# Reshaping a minibinder against the toxin RelE

The surface our binder covers is a helix rich in arginine and lysine, together with neighboring strands and loops. It belongs to the addiction module toxin RelE from Verrucomicrobiota.

Here is the target: MKKPVEIILSTIHVGNVRRVVTLGIDDQDLAKKFLTKLGKDDGRKLQQLTARISRVADHHTYEHETIFNHVGDGLYEFKRPGIRLYAFYDSLGNDHHLILCTSGGTKNNKKEQNADITKAKQLKDRYFKAKADNPDHIVIEEDTP

And here is our starting minibinder, 90 residues long: MTIKEIKEKIKSAKDELSKLSDDLIESLSTNSNDELEDIILGYEVVLDALEDELEKFKGDNPEKYAEIMDLLKEAYKVIAYMDNEIEERQ

Predicted complex (target, then binder):
């Protein structure tokens, strides 16, 4: 019997207009792992990225091409020099404005960046497939103690 | 804060960022990339706080609000240009 896909969204920021979560699929949360490693390796870079995440979450109509750029097919990226965090928008239950972070990467060259974007789009597609199949199985977790 | 003071502070920040950007592009900067990123973060914090102050005038003076919001966007475009230059040098 095929096991249902499990989606767990871990909250990393609650802004004035949007909630930002990381996308966990079947016990794998690539964005959370990326942010955890970034914080351990370079806390200043994490702080700088977090400031831009907060600004996107707090404002309705701000132009974001510098910090939250559309990279195609409904995928977006948060940016700092050398760092990308990929994400997309959705609405779920009472949370009408979600940003779901799929995965992070470093900018090395165009081939590697395209591979990172392809992976992020695959994660987005897996999320929407799982949502279409079993919307009641998507869990939003608040910040852990 | 008055709306005039907000505009003046955003204009000052934009001009200072533009000078840093020009120096970086012409290889005249004495700052490391890490130092530049810290300086840019400082301006982002200031600009975000000024944006919060500006929002208080959206209802009362929508035309001036829009004018100053455009100036704010120009400042962030300078930051984006600097980010790209820093990234190209890493």
């Amino acid at each position: 019997m095929k096991k249902p896909v499990e989606i767990i969204l871990s909250t990393i920021h609650v802004g004035n207009v949007r909630r930002v979560v990381t996308l966990g699929i079947d016990d794998q949360d690539l964005a959370k792992k990326f942010l955890t490693k970034l914080g351990k390796d370079d806390g200043r870079k994490l702080q700088q990225l977090t400031a831009r995440i907060s600004r996107v979450a707090d404002h309705h109509t701000y132009e974001h091409e510098t910090i939250f750029n559309h990279v195609g097919d409904g995928l977006y990226e948060f940016k700092r020099p050398g760092i990308r965090l990929y994400a997309f928008y959705d609405s779920l239950g009472n949370d009408h404005h979600l940003i779901l972070c799929t995965s992070g990467g470093t900018k090395n060259n165009k081939k590697e960046q395209n591979a990172d974007i392809t992976k992020a789009k695959q994660l987005k597609d897996r999320y929407f497939k799982a949502k279409a199949d079993n919307p009641d199985h998507i869990v939003i977790e608040e910040d852990t103690p | 804060m008055t709306i005039k003071e907000i505009k003046e502070k955003i204009k000052s920040a934009k001009d200072e960022l533009s000078k840093l950007s020009d120096d970086l592009i012409e290889s005249l900067s004495t700052n490391s990339n890490d130092e530049l990123e810290d300086i840019i973060l400082g301006y982002e914090v200031v600009l975000d706080a000024l944006e919060d102050e500006l929002e208080k005038f959206k209802g009362d003076n929508p035309e001036k609000y829009a004018e100053i919001m455009d100036l704010l966007k120009e400042a962030y475009k300078v930051i984006a240009y600097m980010d790209n230059e820093i990234e190209e040098r890493q």

Every structure and effect we discuss is computed rather than measured. Each mutant is compared with the parent, the best design so far. Residues belong to the binder unless I assign them to the target.

## D38N, E51A, E87R

For D38N, E51A and E87R, the model expects binding to fall sharply. In the parent, Asp38 pairs with target Arg44, Glu51 rests against target His59, and Glu87 pairs with target Arg84 and Lys107. The mutant cannot be placed reliably, so we can only suspect that removing acids beside a positive surface hurts.

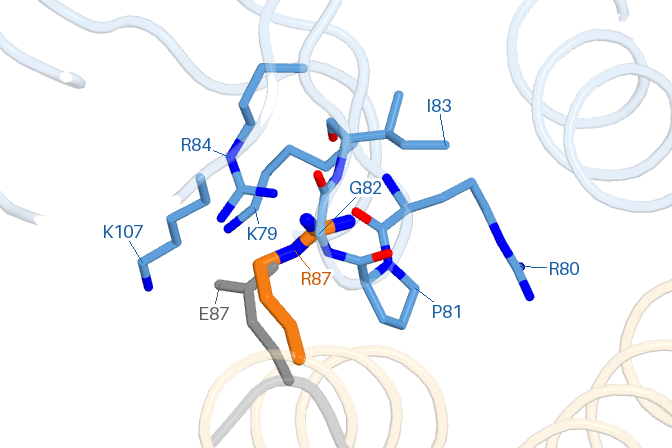
E87R laid onto the parent's pose, with the old side chain gray, the new one orange, and target residues, including Arg84 and Lys107, blue. Each close-up shows one of several predicted models, with close polar atoms joined by dashes; the discussion ignores those that don't recur across predictions.

## L41T, E51H

The model suggests that L41T with E51H leaves affinity much higher. Leu41 only grazes the target, whereas Thr41 hydrogen-bonds to target Gln48. His51 stays against target His59 and hydrogen-bonds to target Arg55, which also gains salt bridges from Asp48 and Asp52. Either change could be responsible, and we carry both forward.

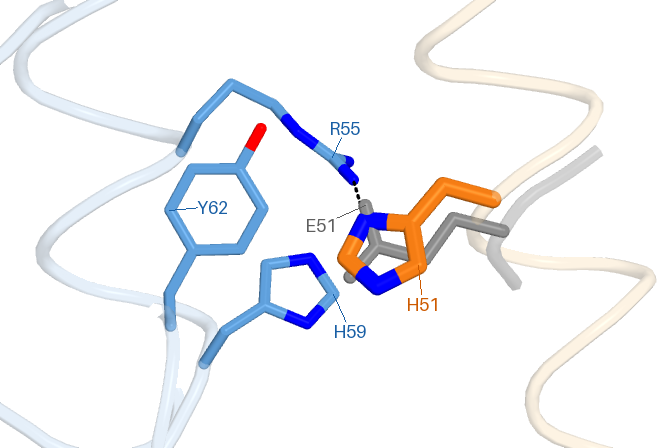
E51H beside target Arg55, His59 and Tyr62.

## D48S, K73L, K77H

Introduce D48S, K73L and K77H, and you get a steep decline in predicted binding. Leu73 meets target Tyr62, while His77 finds no lasting partner. Target Arg55 loses its bonds to binder positions 48, 51 and 52, and a new salt bridge from Glu44 apparently cannot compensate.

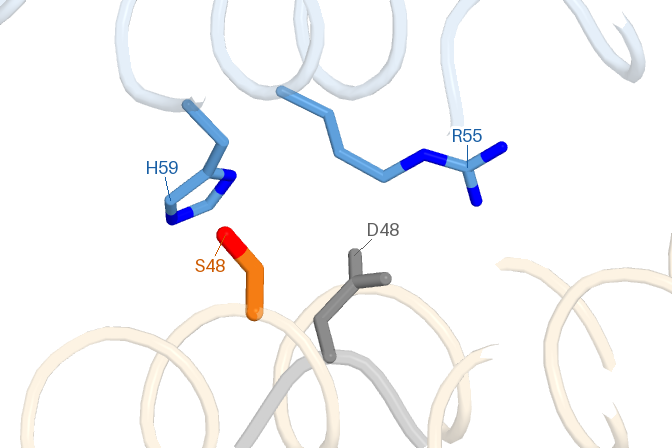
D48S beside target Arg55 and His59.

## E37Y, H51W, D52N

With E37Y, H51W and D52N, binding is expected to fall. The aromatic rings add packing, and Asn52 hydrogen-bonds to target His59. But the salt bridges from Glu37 to target Lys45 and Arg80, and from Asp52 to target Arg55, disappear, perhaps outweighing those gains.

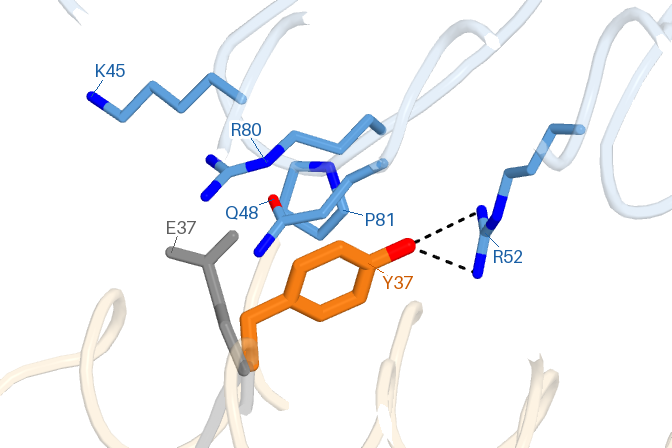
E37Y among target Lys45, Gln48, Arg52 and Arg80.

## Q90M

Q90M leaves modelled affinity higher than before. At the binder's tail, glutamine hardly reaches target Pro81 and Gly82, while methionine settles against them. A flexible, nonpolar side chain plausibly suits that proline ring. This mutant becomes the parent.

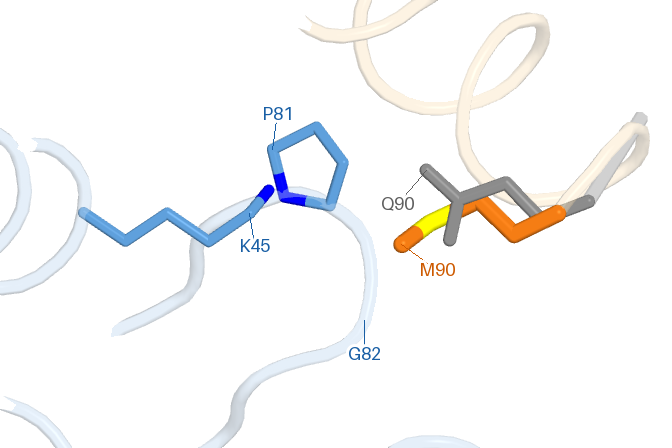
Q90M beside target Pro81 and Gly82.

## E37Q, D52I, Y76L

Make E37Q, D52I and Y76L, and predicted binding drops a long way. Gln37 trades salt bridges for a hydrogen bond to target Gln48, Ile52 lets go of target Arg55, and position 76 moves from target His64 to target Tyr62, Glu65 and Ile67. Lost charge pairing is one likely cost.

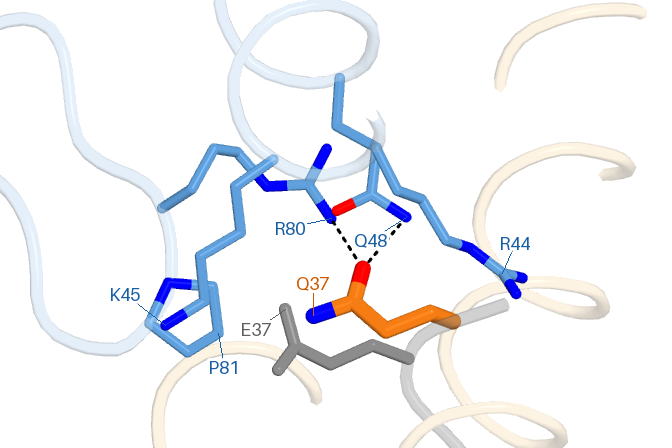
E37Q among target Lys45, Gln48 and Arg80.

## D52T

For D52T alone, the model expects weaker binding. Threonine cannot keep the salt bridge to target Arg55, and Asp48 and His51 lose their bonds to that arginine too. In this parent, Asp52 seems to support a wider network.

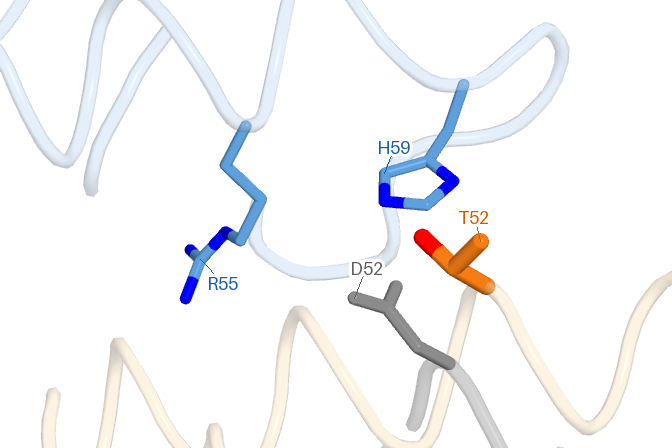
D52T beside target Arg55 and His59.

## E37V, D83Y

The model suggests that E37V with D83Y leaves affinity far lower. Both new residues still touch target Pro81, but Val37 forms no salt bridges, and Tyr83 offers target Arg52 a hydrogen bond in place of an ion pair. Packing appears a poor substitute for charge here.

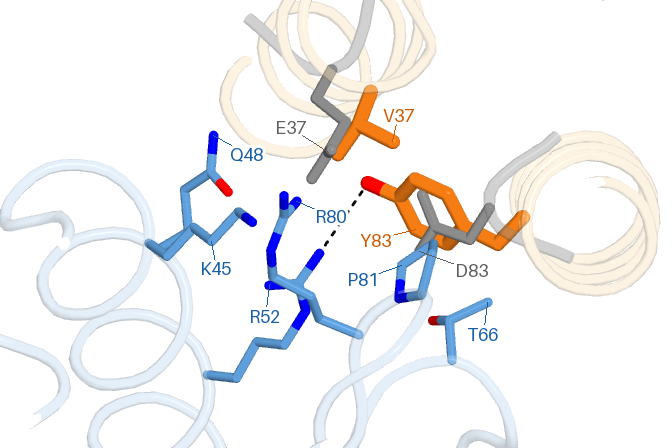
D83Y and E37V around target Arg52, Arg80 and Pro81.

## D83L

Introduce D83L by itself and you get a large decline in computed binding. Leucine still lies against target Pro81, but the salt bridge to target Arg52 is gone. With no other contacts changing, that pairing probably matters a great deal.

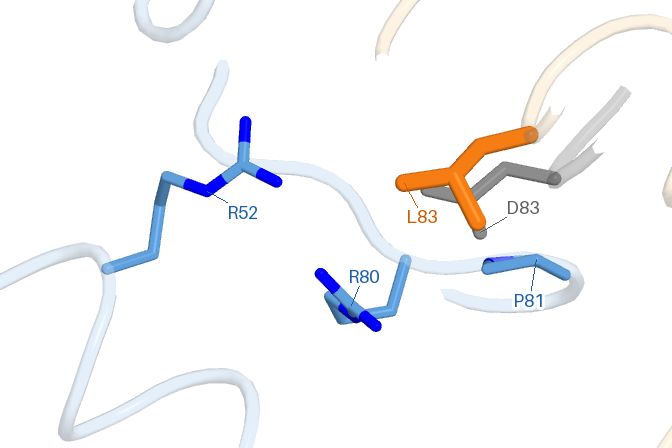
D83L beside target Arg52, Arg80 and Pro81.

## D34E, E44I, I79Y

For D34E, E44I and I79Y, binding is predicted to fall steeply. In the parent, Asp34 sits near the like charge of target Asp42, Glu44 pairs with target Arg52, and Ile79 brushes that arginine. The mutant has no trustworthy placement, so contacts cannot explain the result.

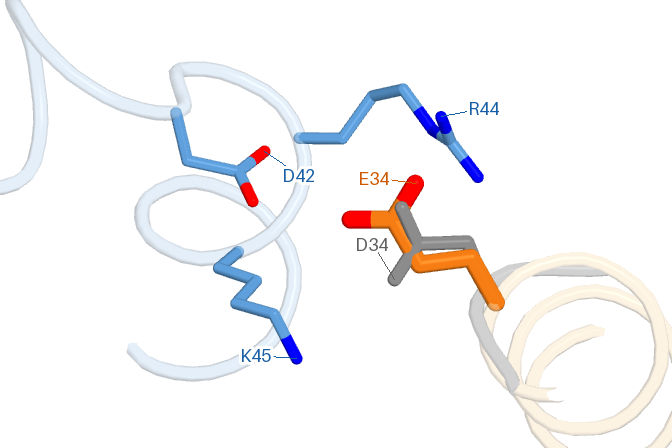
D34E laid onto the parent's pose, near target Asp42, Arg44 and Lys45.

## E44Q, D48E, D83E

Together, E44Q, D48E and D83E leave predicted affinity much lower. Glu83 keeps the salt bridge to target Arg52, but Gln44 and Glu48 scarcely reach the target, and the binder shifts. Side-chain length may matter alongside charge.

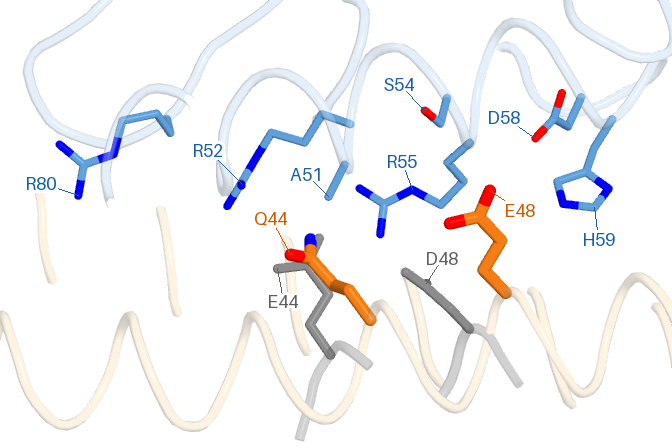
D48E and E44Q along target Arg52, Arg55 and His59.

## E87Q

Try E87Q and modelled binding declines. Glutamine preserves the hydrogen bond to the backbone of target Gly82 but loses the salt bridge to target Arg84. Since the shapes are so similar, we can infer that the charge contributes.

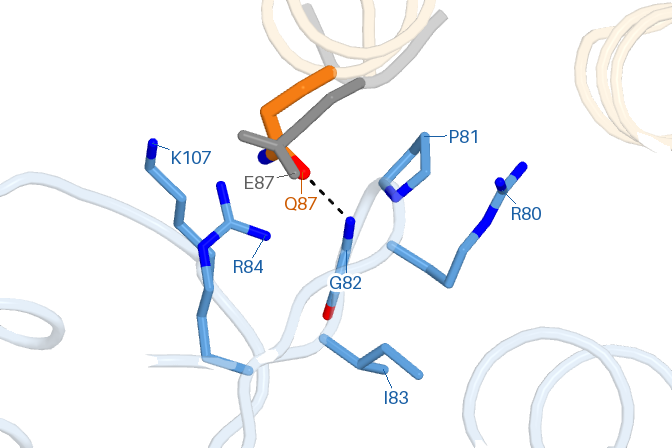
E87Q beside target Gly82, Arg84 and Lys107.

## E35D, E44I, L72V

For E35D, E44I and L72V, the model expects binding to rise. Position 35, previously unengaged, now pairs with target Arg44. Ile44 gives up a salt bridge to lie against target Ala51 and Arg52, whose methyl group and hydrocarbon stem may suit it. Val72 just skims target Arg55. Nearby, target Arg80 switches partners from Glu37 to Asp34.

We have now seen E44I in both a losing and a winning combination, and no single change can take the credit. All three go into the parent.

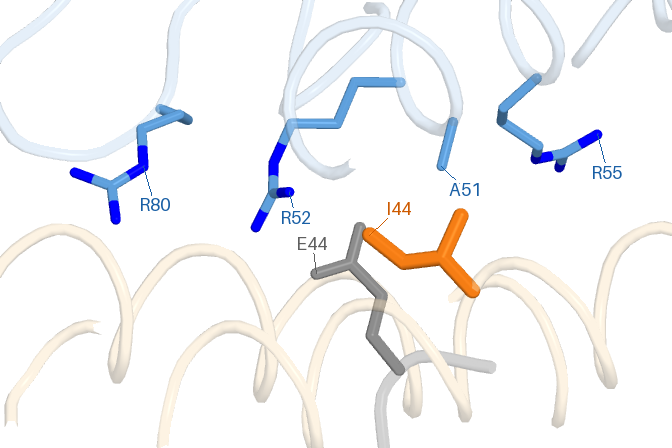
E44I beside target Ala51, Arg52 and Arg55.

## T41N

The model suggests that T41N leaves affinity lower. Asparagine still touches target Gln48 but lacks the hydrogen bond that Thr41 now makes to target Arg52. Threonine's hydroxyl seems better placed.

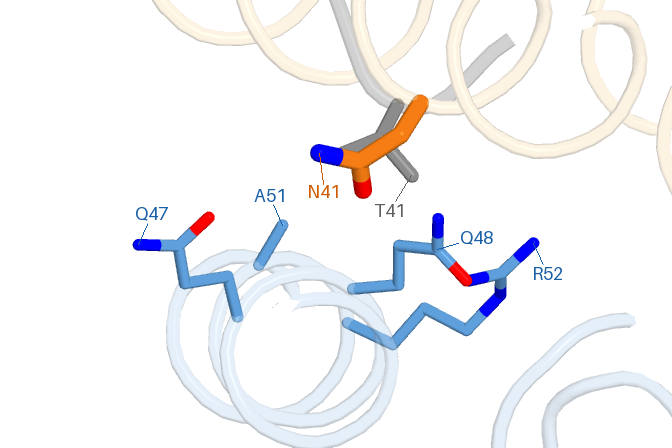
T41N beside target Gln48 and Arg52.

## E37F, E88R

Bring in E37F and E88R, and you get a large loss of predicted binding. Phe37 lies against target Gln48, Arg80 and Pro81 but forfeits Glu37's current salt bridge to target Arg52. Arg88 holds no steady contact, making position 37 the likelier cause.

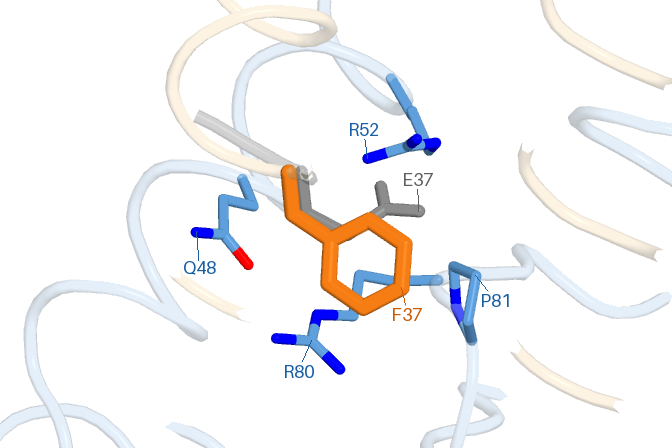
E37F among target Gln48, Arg52, Arg80 and Pro81.

## D52F

For D52F, the model expects binding roughly to hold. Hydrogen bonds to target Asn16 and His59 give way to packing against that asparagine. In this parent Asp52 no longer pairs with target Arg55, which may explain why replacing it costs less than before. We keep the parent.

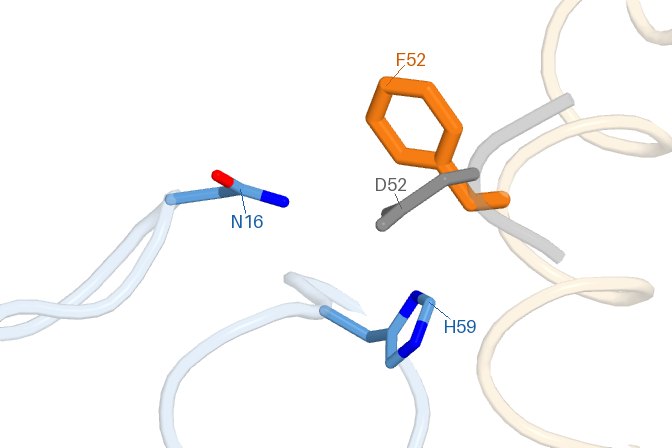
D52F beside target Asn16 and His59.

## D52E, Y76E, I86V

D52E, Y76E and I86V leave computed affinity far lower. Glu52 loses touch with the target, while the smaller Val86 still meets target Pro81. Tyr76 both leans on and hydrogen-bonds to target Arg55, and Glu76 substitutes a salt bridge. Losing the ring or trimming position 86 may outweigh that new ion pair.

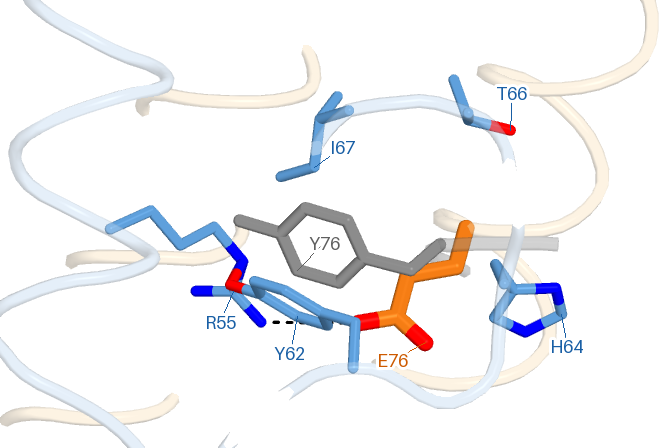
Y76E beside target Arg55 and Tyr62.

## D52E, E88R

Introduce D52E with E88R and you get essentially no shift in predicted binding, so the parent stays. Glu52 loses the hydrogen bonds to target Asn16 and His59, and Arg88 finds no partner. This tolerance suggests that the earlier losses involving these changes came from their companions.

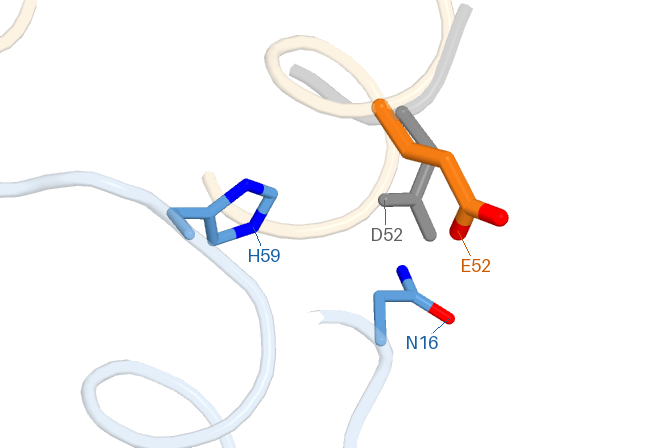
D52E beside target Asn16 and His59.

## What this target wants

Our best design carries E35D, L41T, E44I, E51H, L72V and Q90M, and is predicted to bind far better than the start.

Here is its sequence: MTIKEIKEKIKSAKDELSKLSDDLIESLSTNSNDDLEDIITGYIVVLDALHDELEKFKGDNPEKYAEIMDLVKEAYKVIAYMDNEIEERM

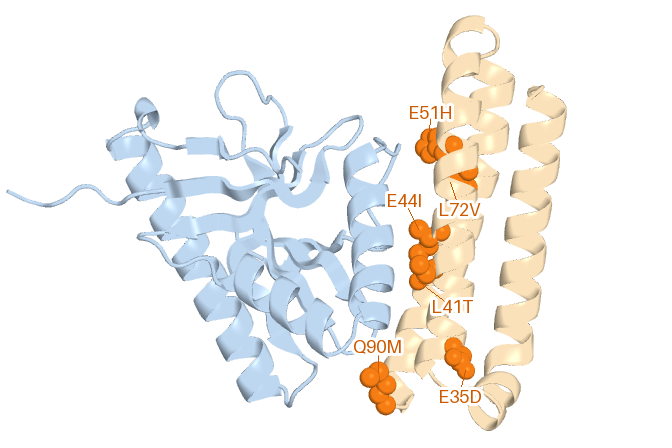
The final complex, with the target pale blue, the binder pale orange, and side chains that differ from the start as orange spheres.

The predictions favor well-placed acids. The clearest cases are Asp83 against target Arg52 and Glu87 against target Arg84. Combined changes also support Glu37 near target Arg52, and more tentatively Asp35 and Asp38 near target Arg44.

Around those charges, they favor a small hydroxyl-bearing side chain at 41 and methionine at 90, which joins Ile86 on target Pro81. Nonpolar Ile44 on target Ala51, and the hydrogen-bonding rings of His51 and Tyr76 at target Arg55, fit too, though none is tested alone. Positions 52 and 88 look tolerant in the final design.

They disfavor neutralizing the acids at 83 and 87, and probably 37, or trading their salt bridges for bulk. Charge alone is no guarantee, however: the favored pattern combines acids that reach their partners with packing on the nonpolar patches between them.